User: The target is an anti-anti-sigma factor from a Rhodospirillaceae bacterium: MEYNTSKIADGLEVDLIGRLTFDEHTVCRQLIRELTEDDSNNKIINLSNLEFIDSAGLGLLLRIQDACSKAGQTLSLRVLSDGQVQKMLQVARFDQLVPYV
The starting binder is an antibody Fv: VH: EVQLVQSGAEVKKPGASVKVSCKASGYTFTDYEIYWVRQAPGQGLEWIGEIYPDDGETNFNEKFKSRATLTVDTSTSTAYLELSSLRSEDTAVYYCARDYDSGYWGQGTLVTVSS VL: DIQMTQSPSSLSASVGDRVTITCKASQNILGILAWFQQKPGKAPKGLIRSASTLLSGVPSRFSGSGSGTDFTLTISSLQPEDFATYYCQQNLLAPLTFGQGTKVEIK

Folding the sequences together gives this model.
Amino acid sequence: MEYNTSKIADGLEVDLIGRLTFDEHTVCRQLIRELTEDDSNNKIINLSNLEFIDSAGLGLLLRIQDACSKAGQTLSLRVLSDGQVQKMLQVARFDQLVPYV
Amino acid sequence: EVQLVQSGAEVKKPGASVKVSCKASGYTFTDYEIYWVRQAPGQGLEWIGEIYPDDGETNFNEKFKSRATLTVDTSTSTAYLELSSLRSEDTAVYYCARDYDSGYWGQGTLVTVSS
Amino acid sequence: DIQMTQSPSSLSASVGDRVTITCKASQNILGILAWFQQKPGKAPKGLIRSASTLLSGVPSRFSGSGSGTDFTLTISSLQPEDFATYYCQQNLLAPLTFGQGTKVEIK
């Protein structure tokens, strides 16, 4: 998995690219450092360019949210209205765990 | 080969503190959380807490939060559990484990608390 | 906190039997469940992560299934070396929590 960051008003948006699965732990630790070291309060993970996520990947998103919360930051997700990633999030009722923008 | 090697058995009196070490090898120490578990004689597994070696952040079981301290030394790839104000019910085997992939545990450290 | 309930608490079985152990979470843990084996006097050993993924070096007679709240560990043909206590663990949210354990005795 790769990611790109961009600044937004009072925040940082991260665009995830590729697959978010069990093997992405190290990349997600790197992302956590970048998010929490940035002082802005508003953090967005954009899933629009993510091609695949499984239950381990959902667990990694929760770990990122926990890290942001401990840093006093708010994490939200940007989610497409269709596709594999949207369907996986829907089956998991992930909107109840992490807010969507 | 991933290994977690713990310090030796300890005998303590009530009210003392104990510090258990867990030396990791065979992987990049800062890539994985370390958690600690204890097992009293004849009992199940009880999660104490975890530490993120890359930034030192911790999560605790509320039962232990006031008495447990987790630290790391990244220069030696070693995690530490310190438990203070020991009581007889703290007699247990204490394990470290690498989080996330569930595969790697230390050999255990017996801590005996007796007067 | 997420409570993990295992059943049965103990069982006896013969070599070659199919053994099933269940684990129920008090809330949806997606599939973020691990299974461990512990033999007397030894540290726990990981068997399965993410509900169904067998860890390296674990015999193929072990398998895991389930998602959400209900999970199962199966030993398809019990061997003498499989007598042990088995624990499930949720790894979704801290505090991480274990089931109470299932002791498997071979007769």
How does it sit on the target?

Expert: All structures and outcomes here are model predictions, so experiments might show something different. H: and L: mark the binder's heavy and light chains, each numbered sequentially; target residues have no prefix.

The Fv covers a mostly helical surface. In heavy CDR2, H:D54 and H:D55 form salt bridges with R29, while H:T58 and H:N59 hydrogen-bond to K70. H:E33 and H:D99 pair with R63. Heavy CDR1 meets H25, and H:Y100 lies against F22, H25 and L60. From the light chain, L:L30 rests on L58 and A92, and L:L92 on L62.

User: How do H:Y32→W, H:D55→N and H:E57→D together alter the interaction?

Expert: The predicted interaction is enhanced, making this variant the current lead. H:W32 lies on H25 as the tyrosine does. Neutral H:N55 gives up the R29 salt bridge, while H:D57 settles against K70, where the glutamate has no stable contact. Hydrogen bonds also appear from H:N59 to D66 and from the L:L30 backbone to S55. No single replacement can take the credit.

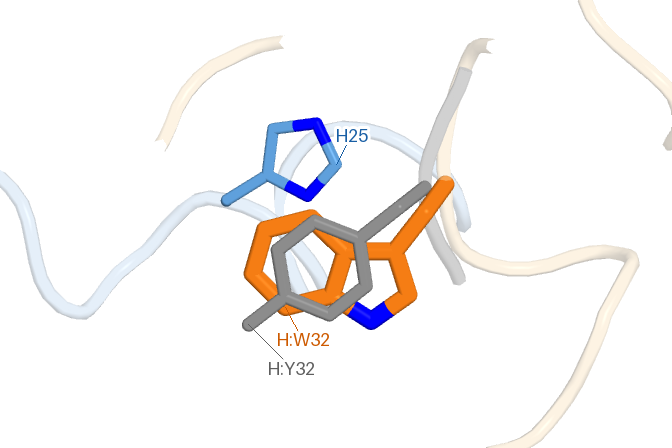
H:Y32→W beside H25, with the old side chain gray, the new one orange and target residues blue. Here and below, any dashes link polar atoms that lie close in one sampled model; a bond that most other predictions lack is treated as absent in the text.

User: Which direction does binding move with L:L30→G?

Expert: Sharply downward in the prediction, so the leucine stays. It nestles against L58, A92 and F94, and the glycine variant cannot be placed reliably. Losing the side chain probably leaves that hydrophobic patch uncovered.

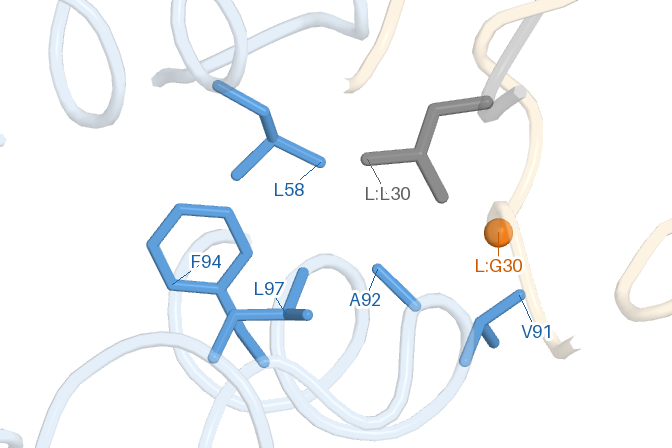
L:L30→G with target L58, A92 and F94.

User: Were the binder to carry H:E33→D, how would it fare against the current lead?

Expert: It is predicted to fare far worse and is dropped. Glutamate bonds to both H25 and R63. Aspartate, one carbon shorter, pairs with R29 and R63 but loses H25. The links from H:D54 to R29, H:D57 to K70 and H:N59 to D66 also disappear. With charge unchanged, reach seems to matter.

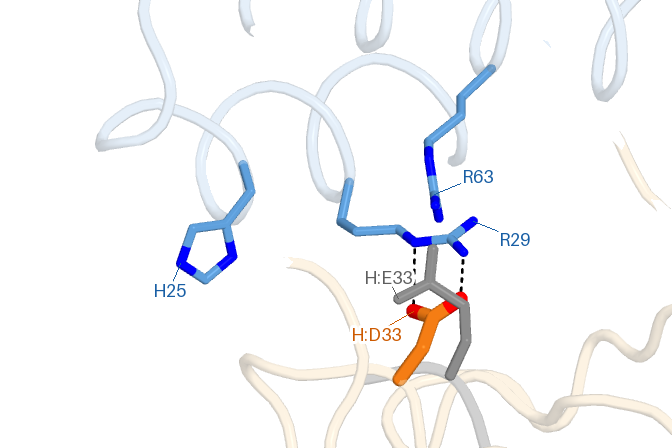
H:E33→D with target H25, R29 and R63.

User: Is H:N59→Y likely to hurt the interaction?

Expert: Yes, it is expected to hurt badly, so the asparagine remains. Its small amide hydrogen-bonds to D66 and K70, whereas the tyrosine variant has no dependable pose. The ring may be too bulky for this polar spot.

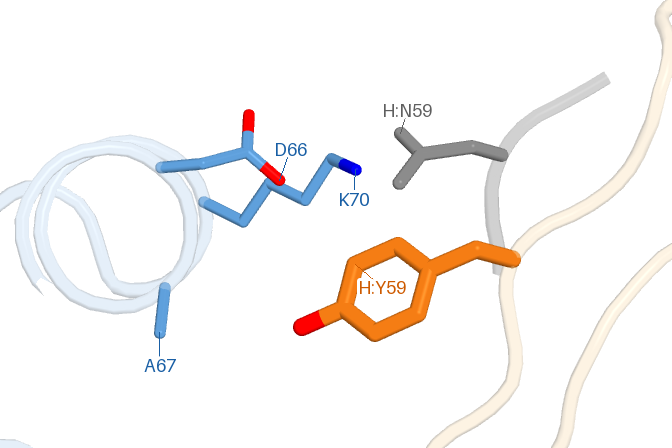
H:N59→Y with target D66, A67 and K70.

User: Are H:D54→S, H:N59→T and H:Y100→R together likely to harm binding?

Expert: Yes, the predicted harm is large, and none is kept. H:S54 loses the R29 salt bridge, and H:T59 the bonds to D66 and K70. H:R100 abandons the tyrosine's contacts with F22, H25 and L60 and brings positive charge beside R63. The binder shifts, and R63 loses its salt bridges. Repulsion plausibly contributes, though the effects cannot be separated.

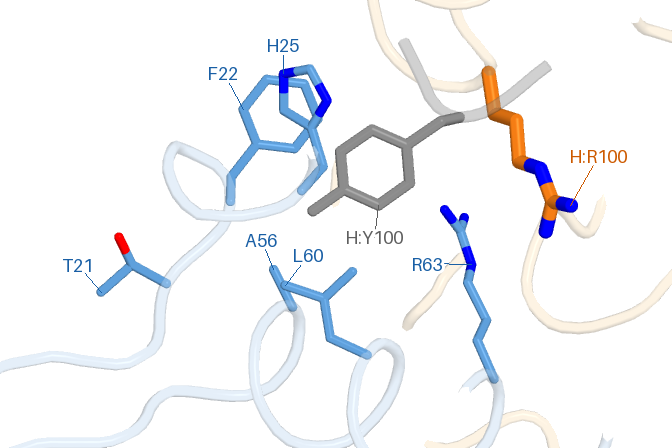
H:Y100→R with target F22, H25, L60 and R63.

User: What do H:W32→H, H:T58→A and H:D99→R do to the interaction?

Expert: The computed interaction is greatly diminished, and the current lead stands. H:H32 still meets H25, and H:A58 loses only a marginal touch on K70. H:R99, however, turns a salt bridge with R63 into a meeting of like charges, and the hydrogen bonds from H:E33 to H25 and H:N59 to D66 vanish. The arginine is the likeliest culprit, but it is not tested alone.

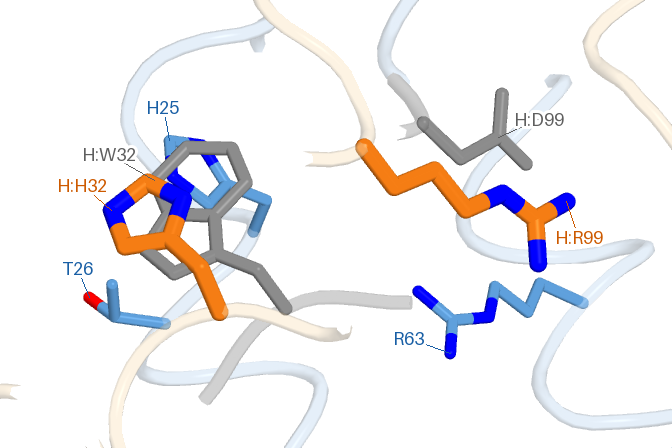
H:W32→H and H:D99→R with target H25, T26 and R63.

User: Which way does binding go with L:L93→G?

Expert: Upward, as modelled, and this variant becomes the current lead. The leucine only grazes L62, glycine makes no lasting contact, and H:Y100 loses its hydrogen bond to the F22 backbone. These contacts do not explain the gain.

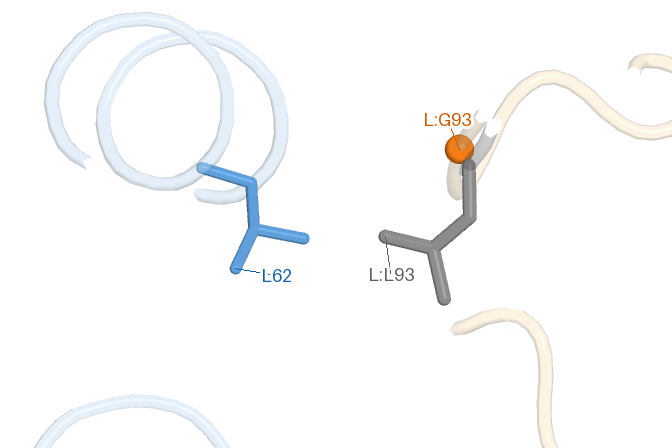
L:L93→G with target L62.

User: How would a binder carrying H:T58→L compare with the current lead?

Expert: It is predicted to be on par, so the threonine stays. Threonine brushes K70, while leucine hydrogen-bonds to it through the backbone. Such a bond needs no particular side chain, which may explain the tolerance.

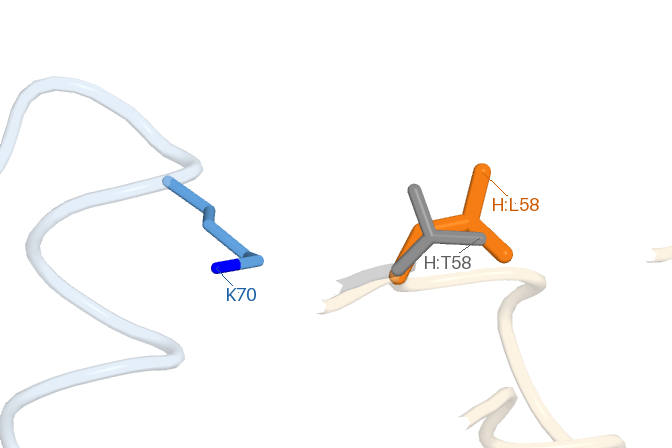
H:T58→L with target K70.

User: Would H:Y100→A hurt the interaction?

Expert: No, the predicted interaction stays about the same, and the replacement is not adopted. In the current lead the tyrosine only skims R63, so alanine, with no settled contact, apparently has little to lose.

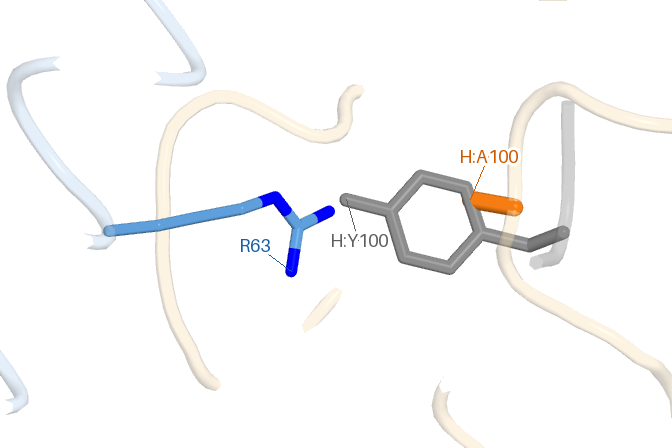
H:Y100→A with target R63.

User: Is H:D31→L likely to be harmful to binding?

Expert: Yes, harm is predicted, so the aspartate is retained. Its backbone hydrogen bond to H25 gives way to leucine resting on T26. That contact seems a poor trade at this polar site.

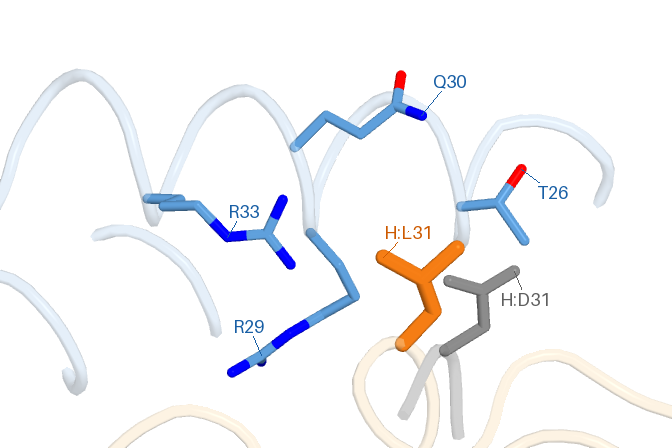
H:D31→L with target T26, R29, Q30 and R33.

User: How do H:N59→R, L:L30→V and L:G31→S change the interaction?

Expert: The modelled interaction is much diminished, and all are discarded. No trustworthy pose emerges, so only the old contacts offer clues. Arginine may disrupt the H:N59 bonds to D66 and K70, and the shorter valine may cover L58, A92 and F94 poorly. L:G31 has only a faint contact with S55, and the serine's share is unknown.

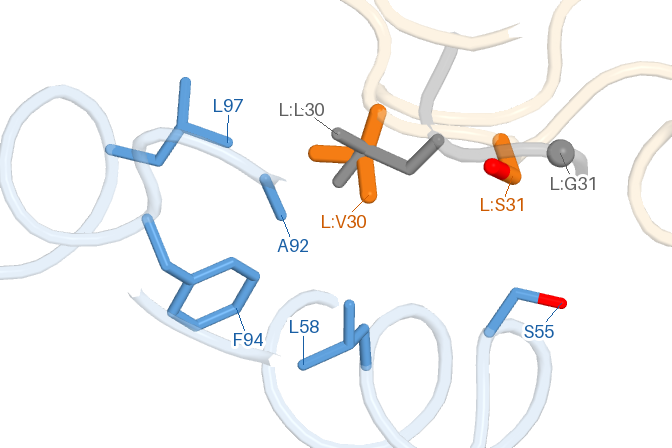
L:L30→V and L:G31→S with target S55, L58, A92 and F94.

User: Where does binding move with H:D99→G?

Expert: Predicted binding moves upward, giving a new current lead. By now the aspartate scarcely reaches R63, and glycine holds no contact itself. Elsewhere, H:Y100 gains contact with G59, H:D31 with T26, and the H:T58 backbone bonds to K70, although H:E33 loses its R63 salt bridge. Removing the side chain may let the loops settle more snugly.

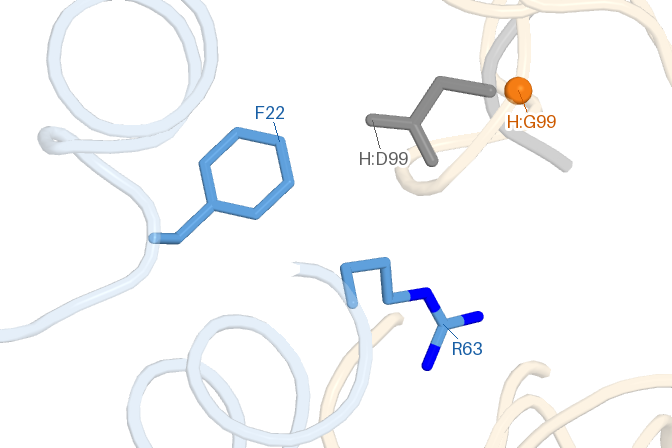
H:D99→G with target F22 and R63.

User: With L:N91→L, how would the binder fare?

Expert: The prediction puts it level with the current lead, which is unchanged. Asparagine hydrogen-bonds to R63 through both side chain and backbone. Leucine keeps only the backbone bond, suggesting that the amide is dispensable.

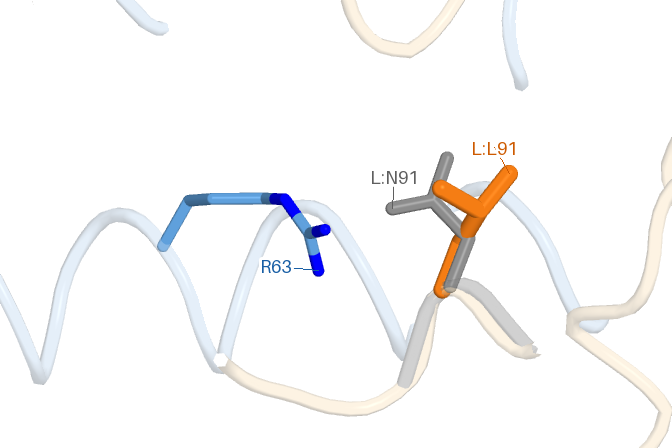
L:N91→L with target R63.

User: Is H:D54→R likely to hurt the interaction?

Expert: Yes, severely according to the prediction, so it is dropped. Aspartate forms a salt bridge with R29, and the arginine variant finds no convincing placement. Reversing the charge probably turns attraction into repulsion.

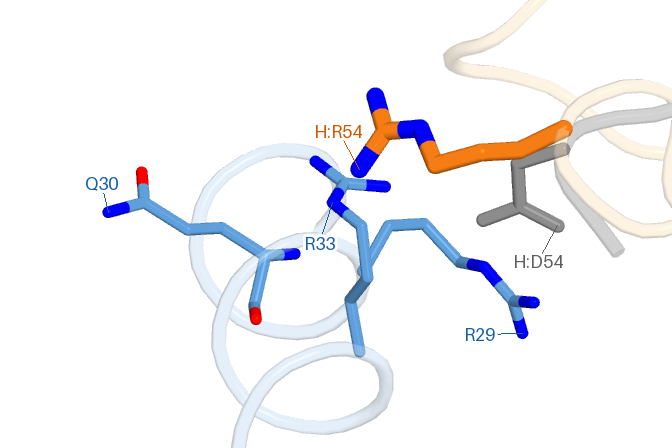
H:D54→R laid onto the earlier design's pose, with target R29, Q30 and R33.

User: Would H:Y35→S, H:Y100→H and L:S50→Q together be harmful?

Expert: Yes, binding is expected to weaken, and none carries forward. H:S35 loses a slight touch on R63. In the current lead, H:Y100 lies against F22, H25, G59, L60 and R63 and bonds to the backbones of A56 and L60. Histidine keeps only F22 and H25, adding a hydrogen bond to the latter. L:Q50 firms up a faint A56 contact and bonds to S55, while L:L30 loses its own S55 bond. The smaller ring may cost the most, but its effect is not isolated.

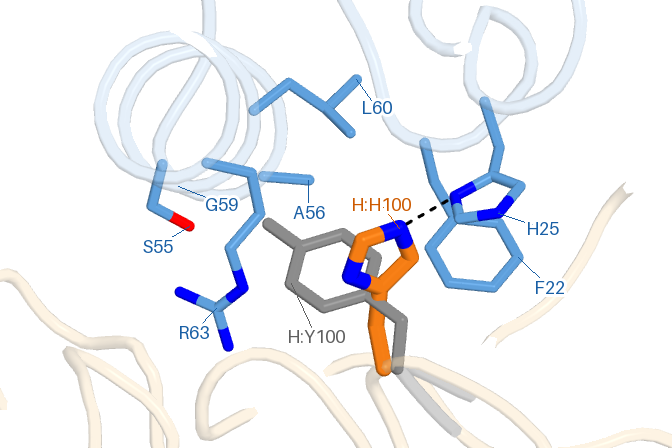
H:Y100→H with target F22, H25, A56, G59, L60 and R63.

User: How does L:L96→N alter the interaction?

Expert: It leaves the predicted interaction essentially unaltered, so the leucine stays. Either residue only grazes R63. H:E33 regains its salt bridge to R63 as L:N91 loses a hydrogen bond there, changes that may offset each other.

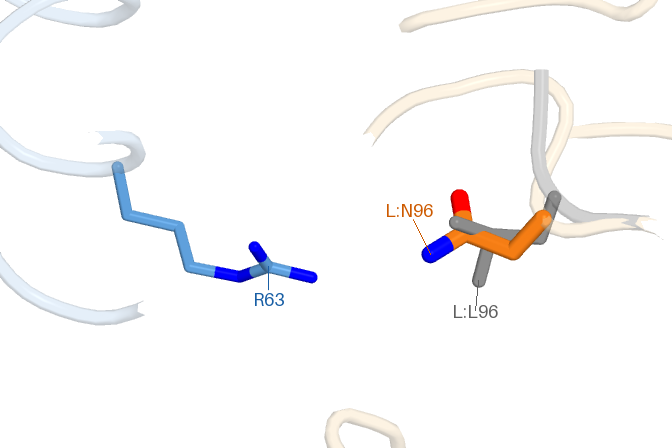
L:L96→N with target R63.

User: Which design is best overall, and what does this target want?

Expert: The best carries H:Y32→W, H:D55→N, H:E57→D, H:D99→G and L:L93→G. It is predicted to bind far better than the start, with a confidently modelled interface.
Its sequence is: VH: EVQLVQSGAEVKKPGASVKVSCKASGYTFTDWEIYWVRQAPGQGLEWIGEIYPDNGDTNFNEKFKSRATLTVDTSTSTAYLELSSLRSEDTAVYYCARGYDSGYWGQGTLVTVSS VL: DIQMTQSPSSLSASVGDRVTITCKASQNILGILAWFQQKPGKAPKGLIRSASTLLSGVPSRFSGSGSGTDFTLTISSLQPEDFATYYCQQNLGAPLTFGQGTKVEIK

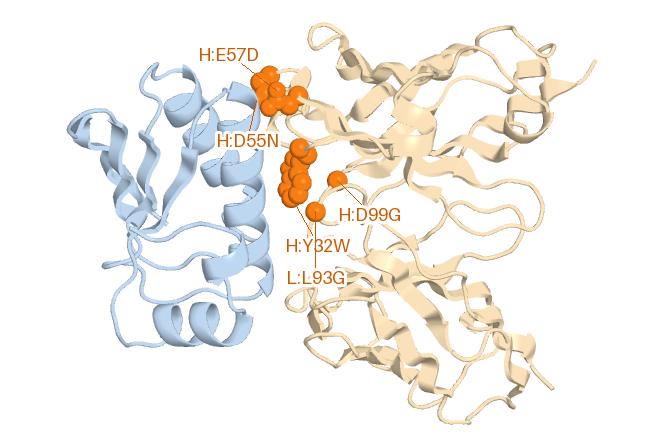
The whole final complex, with the target pale blue, the binder pale orange and side chains that differ from the start as orange spheres.

The predictions favor leucine at L:30 to cover L58, A92 and F94, glutamate at H:33 to reach H25, an acid at H:54 facing R29, and a compact amide at H:59 between D66 and K70. They also prefer aspartate to leucine at H:31, and glycine at H:99 and L:93, where the side chains it replaces hardly engage the target.

H:58 and L:91 tolerate leucine, keeping or making backbone bonds. H:Y100 makes broad contacts in the final design, yet alanine is tolerated in an earlier lead, so its value may depend on its neighbors.

The predictions argue against stripping the L:30 side chain, shortening H:33 or enlarging H:59. They also disfavor positive charge facing R29, R63 or K70: every variant that puts arginine there fares far worse, though only H:D54→R shows this on its own.